Mutating an antibody Fv against a Bremerella YdhG-like protein

The target is a YdhG-like domain-containing protein from Bremerella, possibly a single domain of it: MGNRRPSGVFSPKDLLADFPLSVRDTAQSLRKLVKEAVPDVREKAYPGWRIIGYRQSFYFAFIQPKADHVRLGFQWGTRLPDEEGLLEGEELSHIRYVPFESALDIPVDSITRLVQYASCHK

The starting antibody Fv: VH: EVQLQQSGVELVRAGSSVKMSCKASGYTFTEYAYNWVKQRPGQGLEWIGYNNPIFELLAYNEKFKGKTTLTVDKSSSTAYMQLRSLTSEDSAVYFCARTDFDLDGDVMDYWGQGTTLTVSS VL: DIQMTQIPSSLSASLGDRVSISCRASQDIYKYLNWYQQKPDGTIKLLIYFASNLHSGVPSRFSGSGSGTDYSLTISNLEQEDIATYFCQQNFGQVPTFGGGTKLEIK

This is the structural model for those sequences.
Amino acid sequence: MGNRRPSGVFSPKDLLADFPLSVRDTAQSLRKLVKEAVPDVREKAYPGWRIIGYRQSFYFAFIQPKADHVRLGFQWGTRLPDEEGLLEGEELSHIRYVPFESALDIPVDSITRLVQYASCHK
Amino acid sequence: EVQLQQSGVELVRAGSSVKMSCKASGYTFTEYAYNWVKQRPGQGLEWIGYNNPIFELLAYNEKFKGKTTLTVDKSSSTAYMQLRSLTSEDSAVYFCARTDFDLDGDVMDYWGQGTTLTVSS
Amino acid sequence: DIQMTQIPSSLSASLGDRVSISCRASQDIYKYLNWYQQKPDGTIKLLIYFASNLHSGVPSRFSGSGSGTDYSLTISNLEQEDIATYFCQQNFGQVPTFGGGTKLEIK
């Protein structure tokens, strides 16, 4: 049955290890935020795509680390209420995202509400 | 049933361009990514790139940048690959394959039948 | 790019035999290793994904194992329809890469 732990399961932390510390810290803060906002969420790292995906009944969000910032993306971002004007990505057809250069830049209450709304609305 | 139907055999002159198609059926086109793979006669497989409608991403193997353009047409459920400035080294069979994100390993679970390209001088 | 070393390059065996094909990655690929079968007519099908999972419709005589850098495909009770070329492929790196292939023939 399955492999004995030869190298372990590839995780979001494994994906983030290739990124600068500030990017890792920001992404880890966003991971915590998403999991607290949607406690039953399924999280998966996609090493080839270099993203961390989030789903319940459907794919609704992802974290995309970059060289100097992190994007929190929403699969159906055009359908999200954005009263504070946080969403970027108007050149994209259905995805919208919020970029963060630091964990300190995350408006936790606002992002939590976006994540919760996105998890329920396709 | 899941099918990827590729366009037919191509015989073209060196220096020209060709555009191949990969038509999907039996599933929701925009929920998968589309890879292109090259196989020269008697040789192995080389990944060219993908077009990913899910995350609205394109990626190319650096070896094929400038040679290829990958597009999708969501309304016809068709992925396309254009090759330009053709030489005899482009003569190969070209496969499309979809990435299934539901299976562990983000695997290319279904492949088209291949399009044979022959470039004449 | 992650290099995939696949051995042997060719293999001759008898019906009913058990054969194994080896694939080694140049770095840890965390079981992001797939096996494909290319029939003589050129068609390609997935056999094994994530090192050891059988794809739908694949006979149970096919099995995969391995982790880290070393992986194998085993075909038990070899049948005539198993005449094909087999490729391993890693999908851990940003550029998926394939092994050189193993051409299986029945003697």

Binder residues carry H: for heavy or L: for light and are numbered sequentially along each chain; target residues have no prefix. All structures and outcomes here come from computer prediction, and none has been measured in an assay.

The site surrounds the target's Pro47–Trp49 loop. CDR-H2 and CDR-H3 both lie against Trp49. CDR-H2 also reaches Ile51, Phe62, Gln75 and the Leu92–Ile95 loop, while CDR-H3 meets Lys44, Tyr46 and Arg55. The light chain covers Phe10, Pro47 and Arg50. The starting design is the initial running best.

H:E56D shortens a CDR-H2 glutamate that rests along Leu92–Ile95, hydrogen bonding to the backbone of Ser93, His94 and Ile95 and the side chains of Ser93 and His94. Relative to the running best, predicted binding deteriorates. Aspartate still touches Leu92 and Ile95 but hydrogen bonds only to Ser93. The charge is unchanged, so the likely problem is reach.

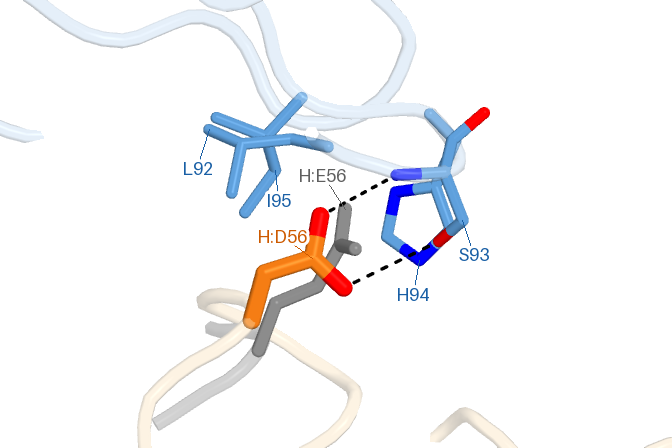
H:E56D beside Leu92, Ser93, His94 and Ile95, with the old side chain gray, the new one orange and target residues blue. Throughout, dashed lines are the polar contacts of just the one model drawn; some don't hold up in repeat predictions, and the text doesn't count them.

H:V107A+L:N91S changes a CDR-H3 valine with no lasting target contact and a CDR-L3 asparagine that grazes Gly48. Following these mutations, the binder is expected to hold the target more tightly, and both are kept. Neither smaller residue adds a contact. Nearby, H:Asp102 gains a hydrogen bond to Tyr59, while H:Asp106 lets go of Lys44 and Tyr46. CDR-H3 may be settling differently, but neither mutation can be credited alone.

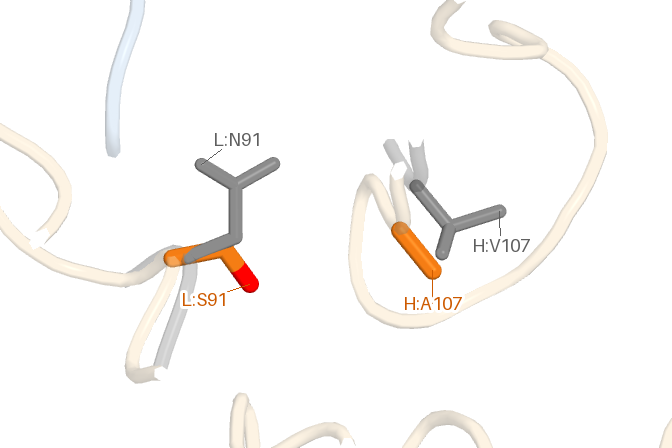
L:N91S and H:V107A, with no target residue close enough to draw.

H:E31S removes a CDR-H1 charge that has no steady partner on the target. Its status: predicted affinity is about that of the running best, which stays in place. Serine finds no partner either, and a new backbone hydrogen bond from H:Pro53 to His94 brings no evident benefit.

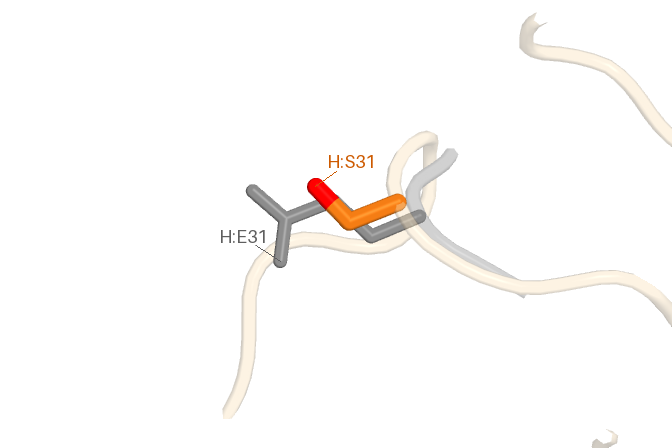
H:E31S, with no target residue within drawing range.

H:F55M+L:Y32N replaces two aromatics, one in CDR-H2 against Ile51 and Phe62, the other in CDR-L1 against Phe10 and Pro47. After these mutations, modelled affinity is much lower. Methionine still reaches Ile51 and Phe62, but asparagine only brushes Phe10 and Pro47. Uncovering that nonpolar patch is a plausible cause, though a flexible methionine may also fit less well than a ring.

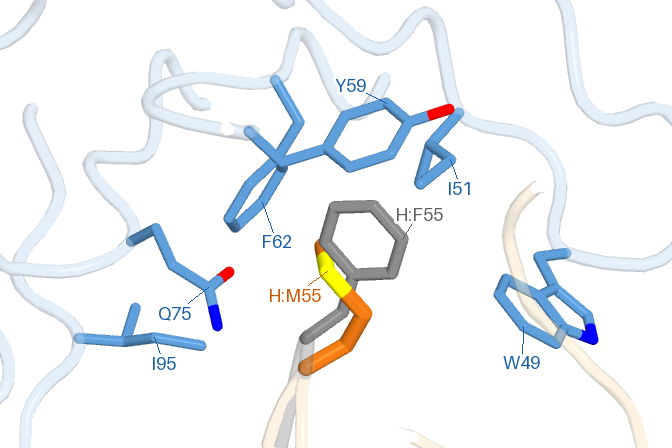
H:F55M among Trp49, Ile51, Tyr59, Phe62, Gln75 and Ile95.

H:I54F+L:D28Y introduces two aromatics. The CDR-H2 isoleucine hydrogen bonds to Gln75 through its backbone, and the CDR-L1 aspartate lies against Pro6. Honestly, this mutant looks like an improvement in the prediction, and it becomes the running best. H:Phe54 rests on Tyr59 and Gln75, with backbone hydrogen bonds to Gln75 and His94. L:Tyr28 stays on Pro6, L:Tyr30 picks up Asp14, and H:Phe55 loses Phe62. The extra surface covered at position 54 may explain the gain, although the mutations arrive together.

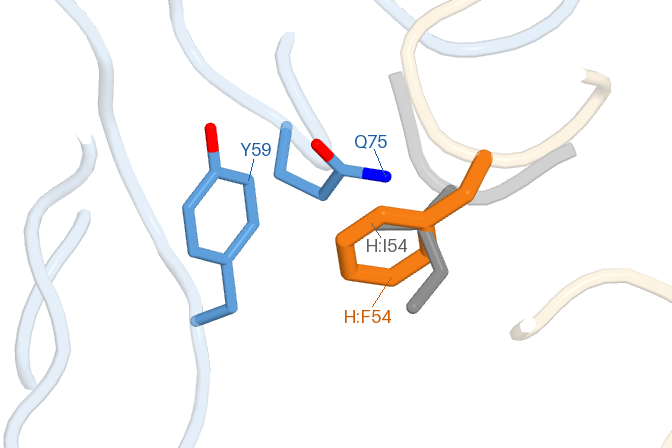
H:I54F next to Tyr59 and Gln75.

L:F92Y adds a hydroxyl to a CDR-L3 ring that touches Met1, Phe10 and Pro47 and whose backbone hydrogen bonds to that of Gly48. Predicted binding persists essentially unchanged, so the mutation is not kept. Tyrosine holds Phe10 and Pro47 but loses Met1 and Gly48. Elsewhere, L:Tyr32 gains contact with Phe10 and H:Asp104 loses a salt bridge to Lys44. The ring common to both residues seems to do the useful work.

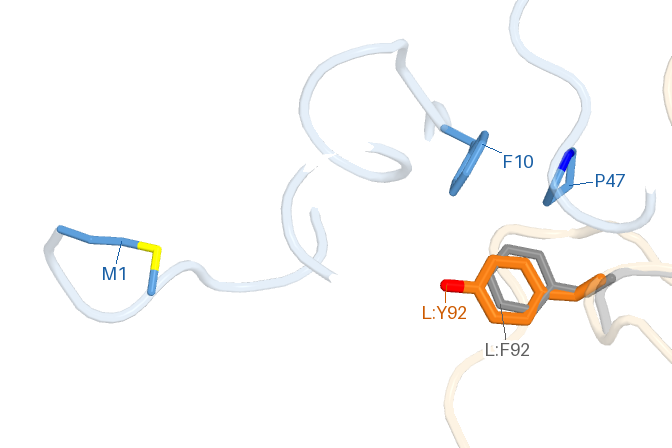
L:F92Y with Met1, Phe10 and Pro47.

H:E56I+H:T99W changes the glutamate bonded to the Ser93–Ile95 stretch and a CDR-H3 threonine touching Trp49. Following this pair, the binder is expected to bind less tightly. Isoleucine still lies against Leu92, His94 and Ile95, but its side chain cannot hydrogen bond. Tryptophan keeps the Trp49 contact. H:Phe54 gains Trp76 and H:Phe55 regains Phe62, yet these additions apparently cannot offset the lost polar network, and the bulky tryptophan may carry its own cost.

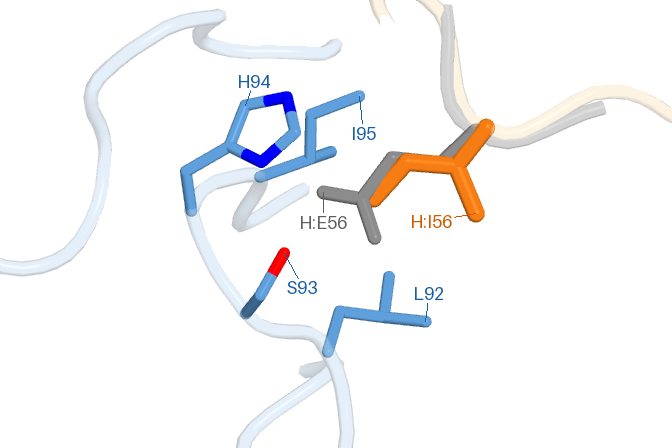
H:E56I alongside Leu92, Ser93, His94 and Ile95.

H:E56S puts a small polar residue in place of the same loop-binding glutamate. Its status: computed affinity is diminished versus the running best. Serine makes only glancing contact with Leu92 and Ile95, and the backbone bond from H:Phe54 to His94 also goes. Despite new contacts from H:Phe101 to Tyr46 and Tyr59, a short, neutral hydroxyl seems a poor substitute for the carboxylate.

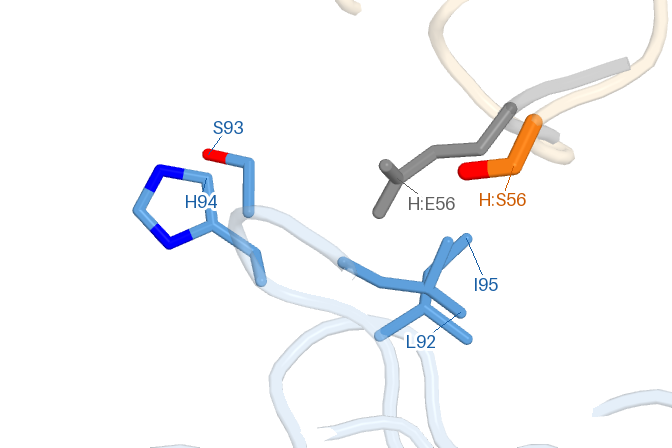
H:E56S facing the Leu92–Ile95 loop.

H:E56D+H:T99V shortens that glutamate again and makes the threonine beside Trp49 nonpolar. After these mutations, predicted affinity is lower. Valine keeps the Trp49 contact, but aspartate touches only Leu92, and H:Phe54 loses its bond to His94. Since H:E56D was unfavorable alone, it is the likelier cause.

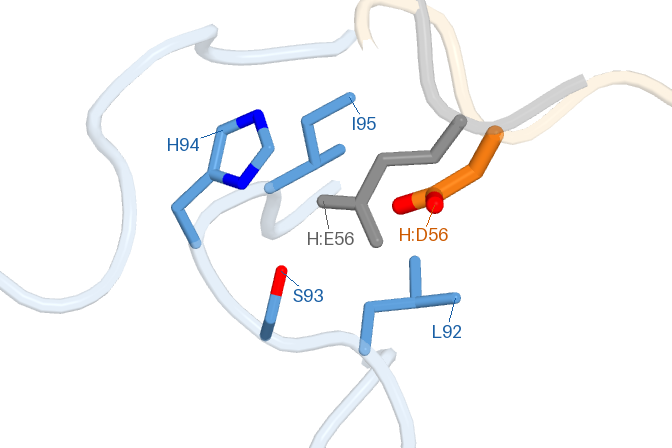
H:E56D near Leu92, Ser93, His94 and Ile95.

L:Y28D+L:P96S restores aspartate where tyrosine rests on Pro6, and replaces a CDR-L3 proline with no steady target contact. Honestly, the modelled mutant looks like a wash, and the running best stands. Aspartate just skims Pro6, and serine makes no lasting contact. Unless the two effects cancel, L:Tyr28 contributes little, which points toward H:Phe54 as the source of their earlier joint gain.

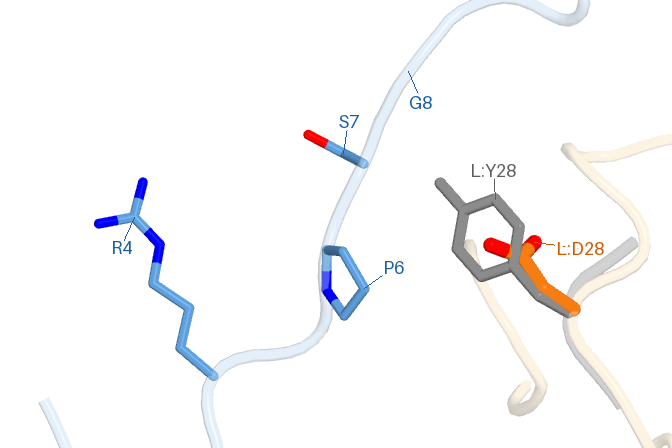
L:Y28D beside Arg4, Pro6, Ser7 and Gly8.

H:N52S+H:F54I changes a CDR-H2 asparagine at the edge of Trp49 and removes the ring lying on Tyr59 and Gln75. Relative to the running best, predicted binding deteriorates. Serine now contacts Trp49, while H:Leu57 loses it. Isoleucine keeps Tyr59 and the backbone bond to Gln75, but gives up the packing against Gln75 and the bond to His94. This fits a preference for a ring at position 54, though the serine may share responsibility.

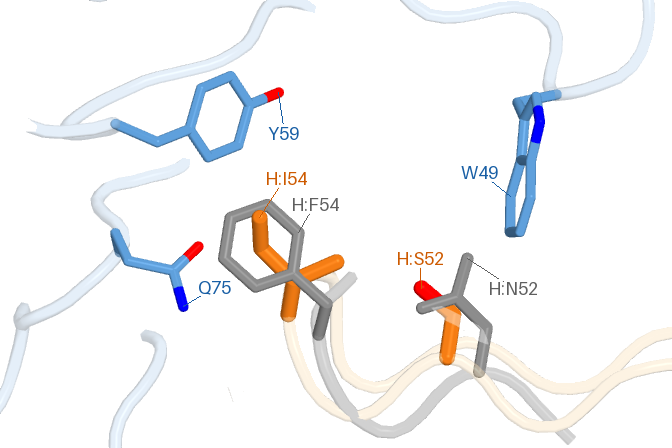
H:F54I and H:N52S with Trp49, Tyr59 and Gln75.

H:F101P replaces a CDR-H3 phenylalanine that touches Trp49 and hydrogen bonds to Lys44 through its backbone. Following this mutation, the binder is expected to bind more tightly, and the proline is carried forward. It lies against both Tyr46 and Trp49, with backbone hydrogen bonds to Lys44 and Tyr46. H:Phe55 gains Phe62 and Gln75, and L:Tyr32 gains Phe10, while the H:Asp104 salt bridge to Lys44 disappears. Proline sits well against aromatic faces, and its restricted backbone may hold the loop in a suitable shape.

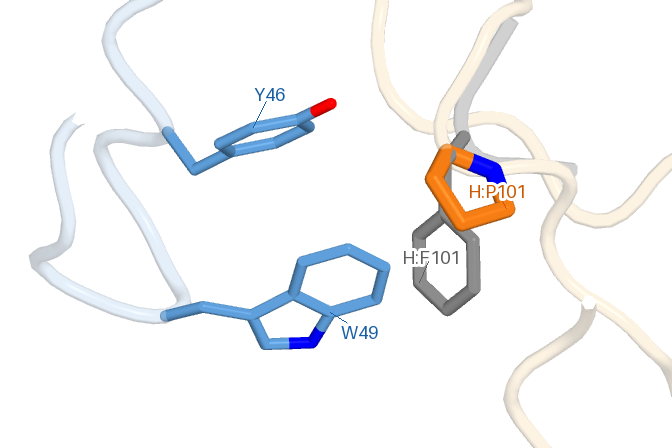
H:F101P beside Tyr46 and Trp49.

H:F54Y+H:T99V adds a hydroxyl to the ring on Tyr59 and Gln75 and removes one from the residue beside Trp49. Its status: predicted affinity is roughly retained, and neither mutation is adopted. Both new residues keep their predecessors' contacts, though H:Asp102 loses its hydrogen bond to Tyr59. Similar shapes appear to serve equally well at these positions.

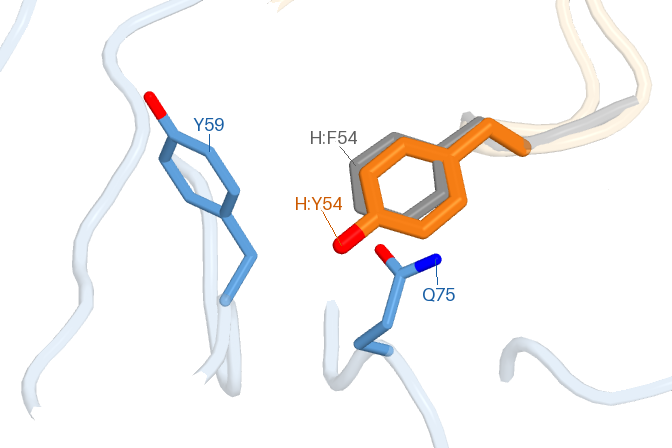
H:F54Y next to Tyr59 and Gln75.

H:F54Y+H:G105D combines the same change at the ring on Tyr59 and Gln75 with replacement of a CDR-H3 glycine that has no steady target contact. After these mutations, computed affinity is far lower. Tyrosine stops packing against Gln75, and the new aspartate finds no partner. H:Pro101 loses its bond to Lys44 and H:Phe55 loses Phe62 and Gln75, even as H:Asp104 regains its Lys44 salt bridge and H:Asp106 bonds to Trp49. Because H:Tyr54 was tolerated alongside H:T99V, suspicion falls on H:G105D. The loop may need glycine's backbone freedom, or may be distorted by another charge between two aspartates.

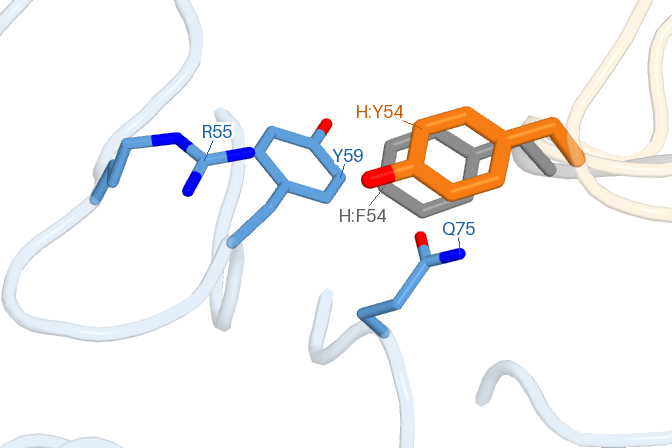
H:F54Y with Arg55, Tyr59 and Gln75.

H:E56K reverses the charge of the glutamate bonded to Ser93, His94 and Ile95. Honestly, this mutant looks like a step backward in the model. Lysine touches only Leu92, and H:Phe54 loses its bond to His94. Lysine has the length, but its ammonium group cannot accept hydrogen bonds, which this loop appears to require.

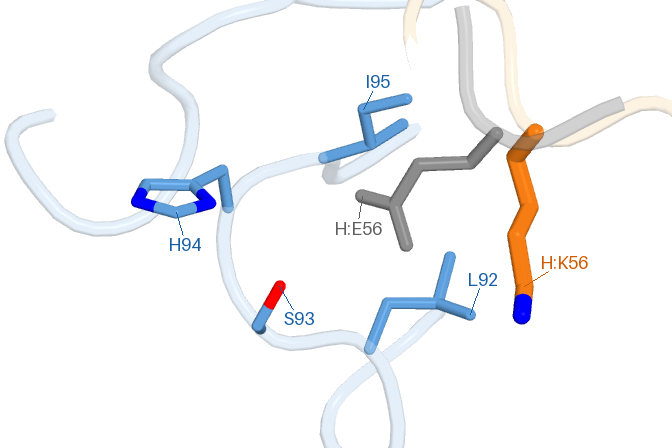
H:E56K by the Leu92–Ile95 loop.

L:F92Y again adds a hydroxyl to the ring on Phe10 and Pro47, now with H:Pro101 present. Relative to the running best, predicted binding is about the same, and phenylalanine stays. Tyrosine makes the same contacts, so its hydroxyl seems neither useful nor obstructive.

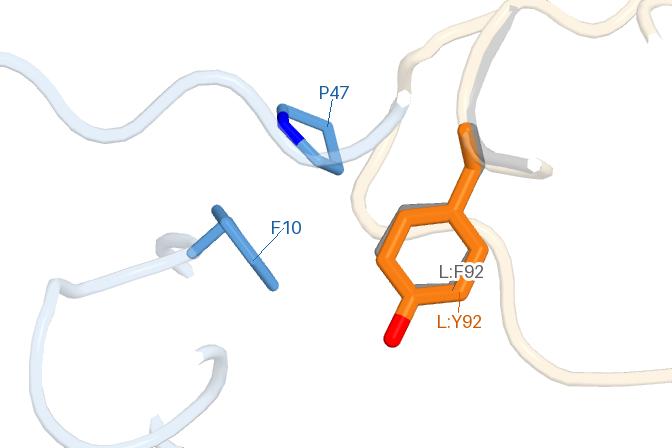
L:F92Y against Phe10 and Pro47.

The best design overall carries H:I54F+H:F101P+H:V107A+L:D28Y+L:N91S. It is predicted to bind far better than the start, and its interface is modelled with confidence.

Its sequence is: VH: EVQLQQSGVELVRAGSSVKMSCKASGYTFTEYAYNWVKQRPGQGLEWIGYNNPFFELLAYNEKFKGKTTLTVDKSSSTAYMQLRSLTSEDSAVYFCARTDPDLDGDAMDYWGQGTTLTVSS VL: DIQMTQIPSSLSASLGDRVSISCRASQYIYKYLNWYQQKPDGTIKLLIYFASNLHSGVPSRFSGSGSGTDYSLTISNLEQEDIATYFCQQSFGQVPTFGGGTKLEIK

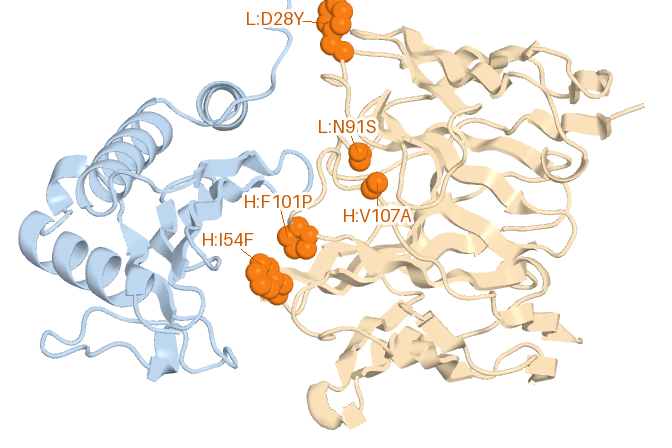
The whole final complex, with the target pale blue, the binder pale orange and side chains that differ from the start as orange spheres.

Against this target, the predictions favor glutamate at H:56, probably because it is both long enough and able to accept hydrogen bonds from the Ser93–Ile95 stretch. Every variant placing a shorter, nonpolar or positive residue there fares worse. They also favor proline at H:101 against Tyr46 and Trp49, and support a ring at H:54 over Tyr59 and Gln75. The aromatics H:Phe55, against Ile51 and Phe62, and L:Tyr32, against Phe10 and Pro47, are best preserved, since replacing them together is very costly. L:92 takes phenylalanine or tyrosine.

The smaller H:Ala107 and L:Ser91 are favored as a pair, while H:31, L:28 and L:96 appear tolerant of the changes tried, as does H:99 of valine. The predictions argue against aspartate in place of H:Gly105, even though the glycine makes no steady target contact, and against chasing a Lys44 salt bridge, whose presence does not track predicted affinity.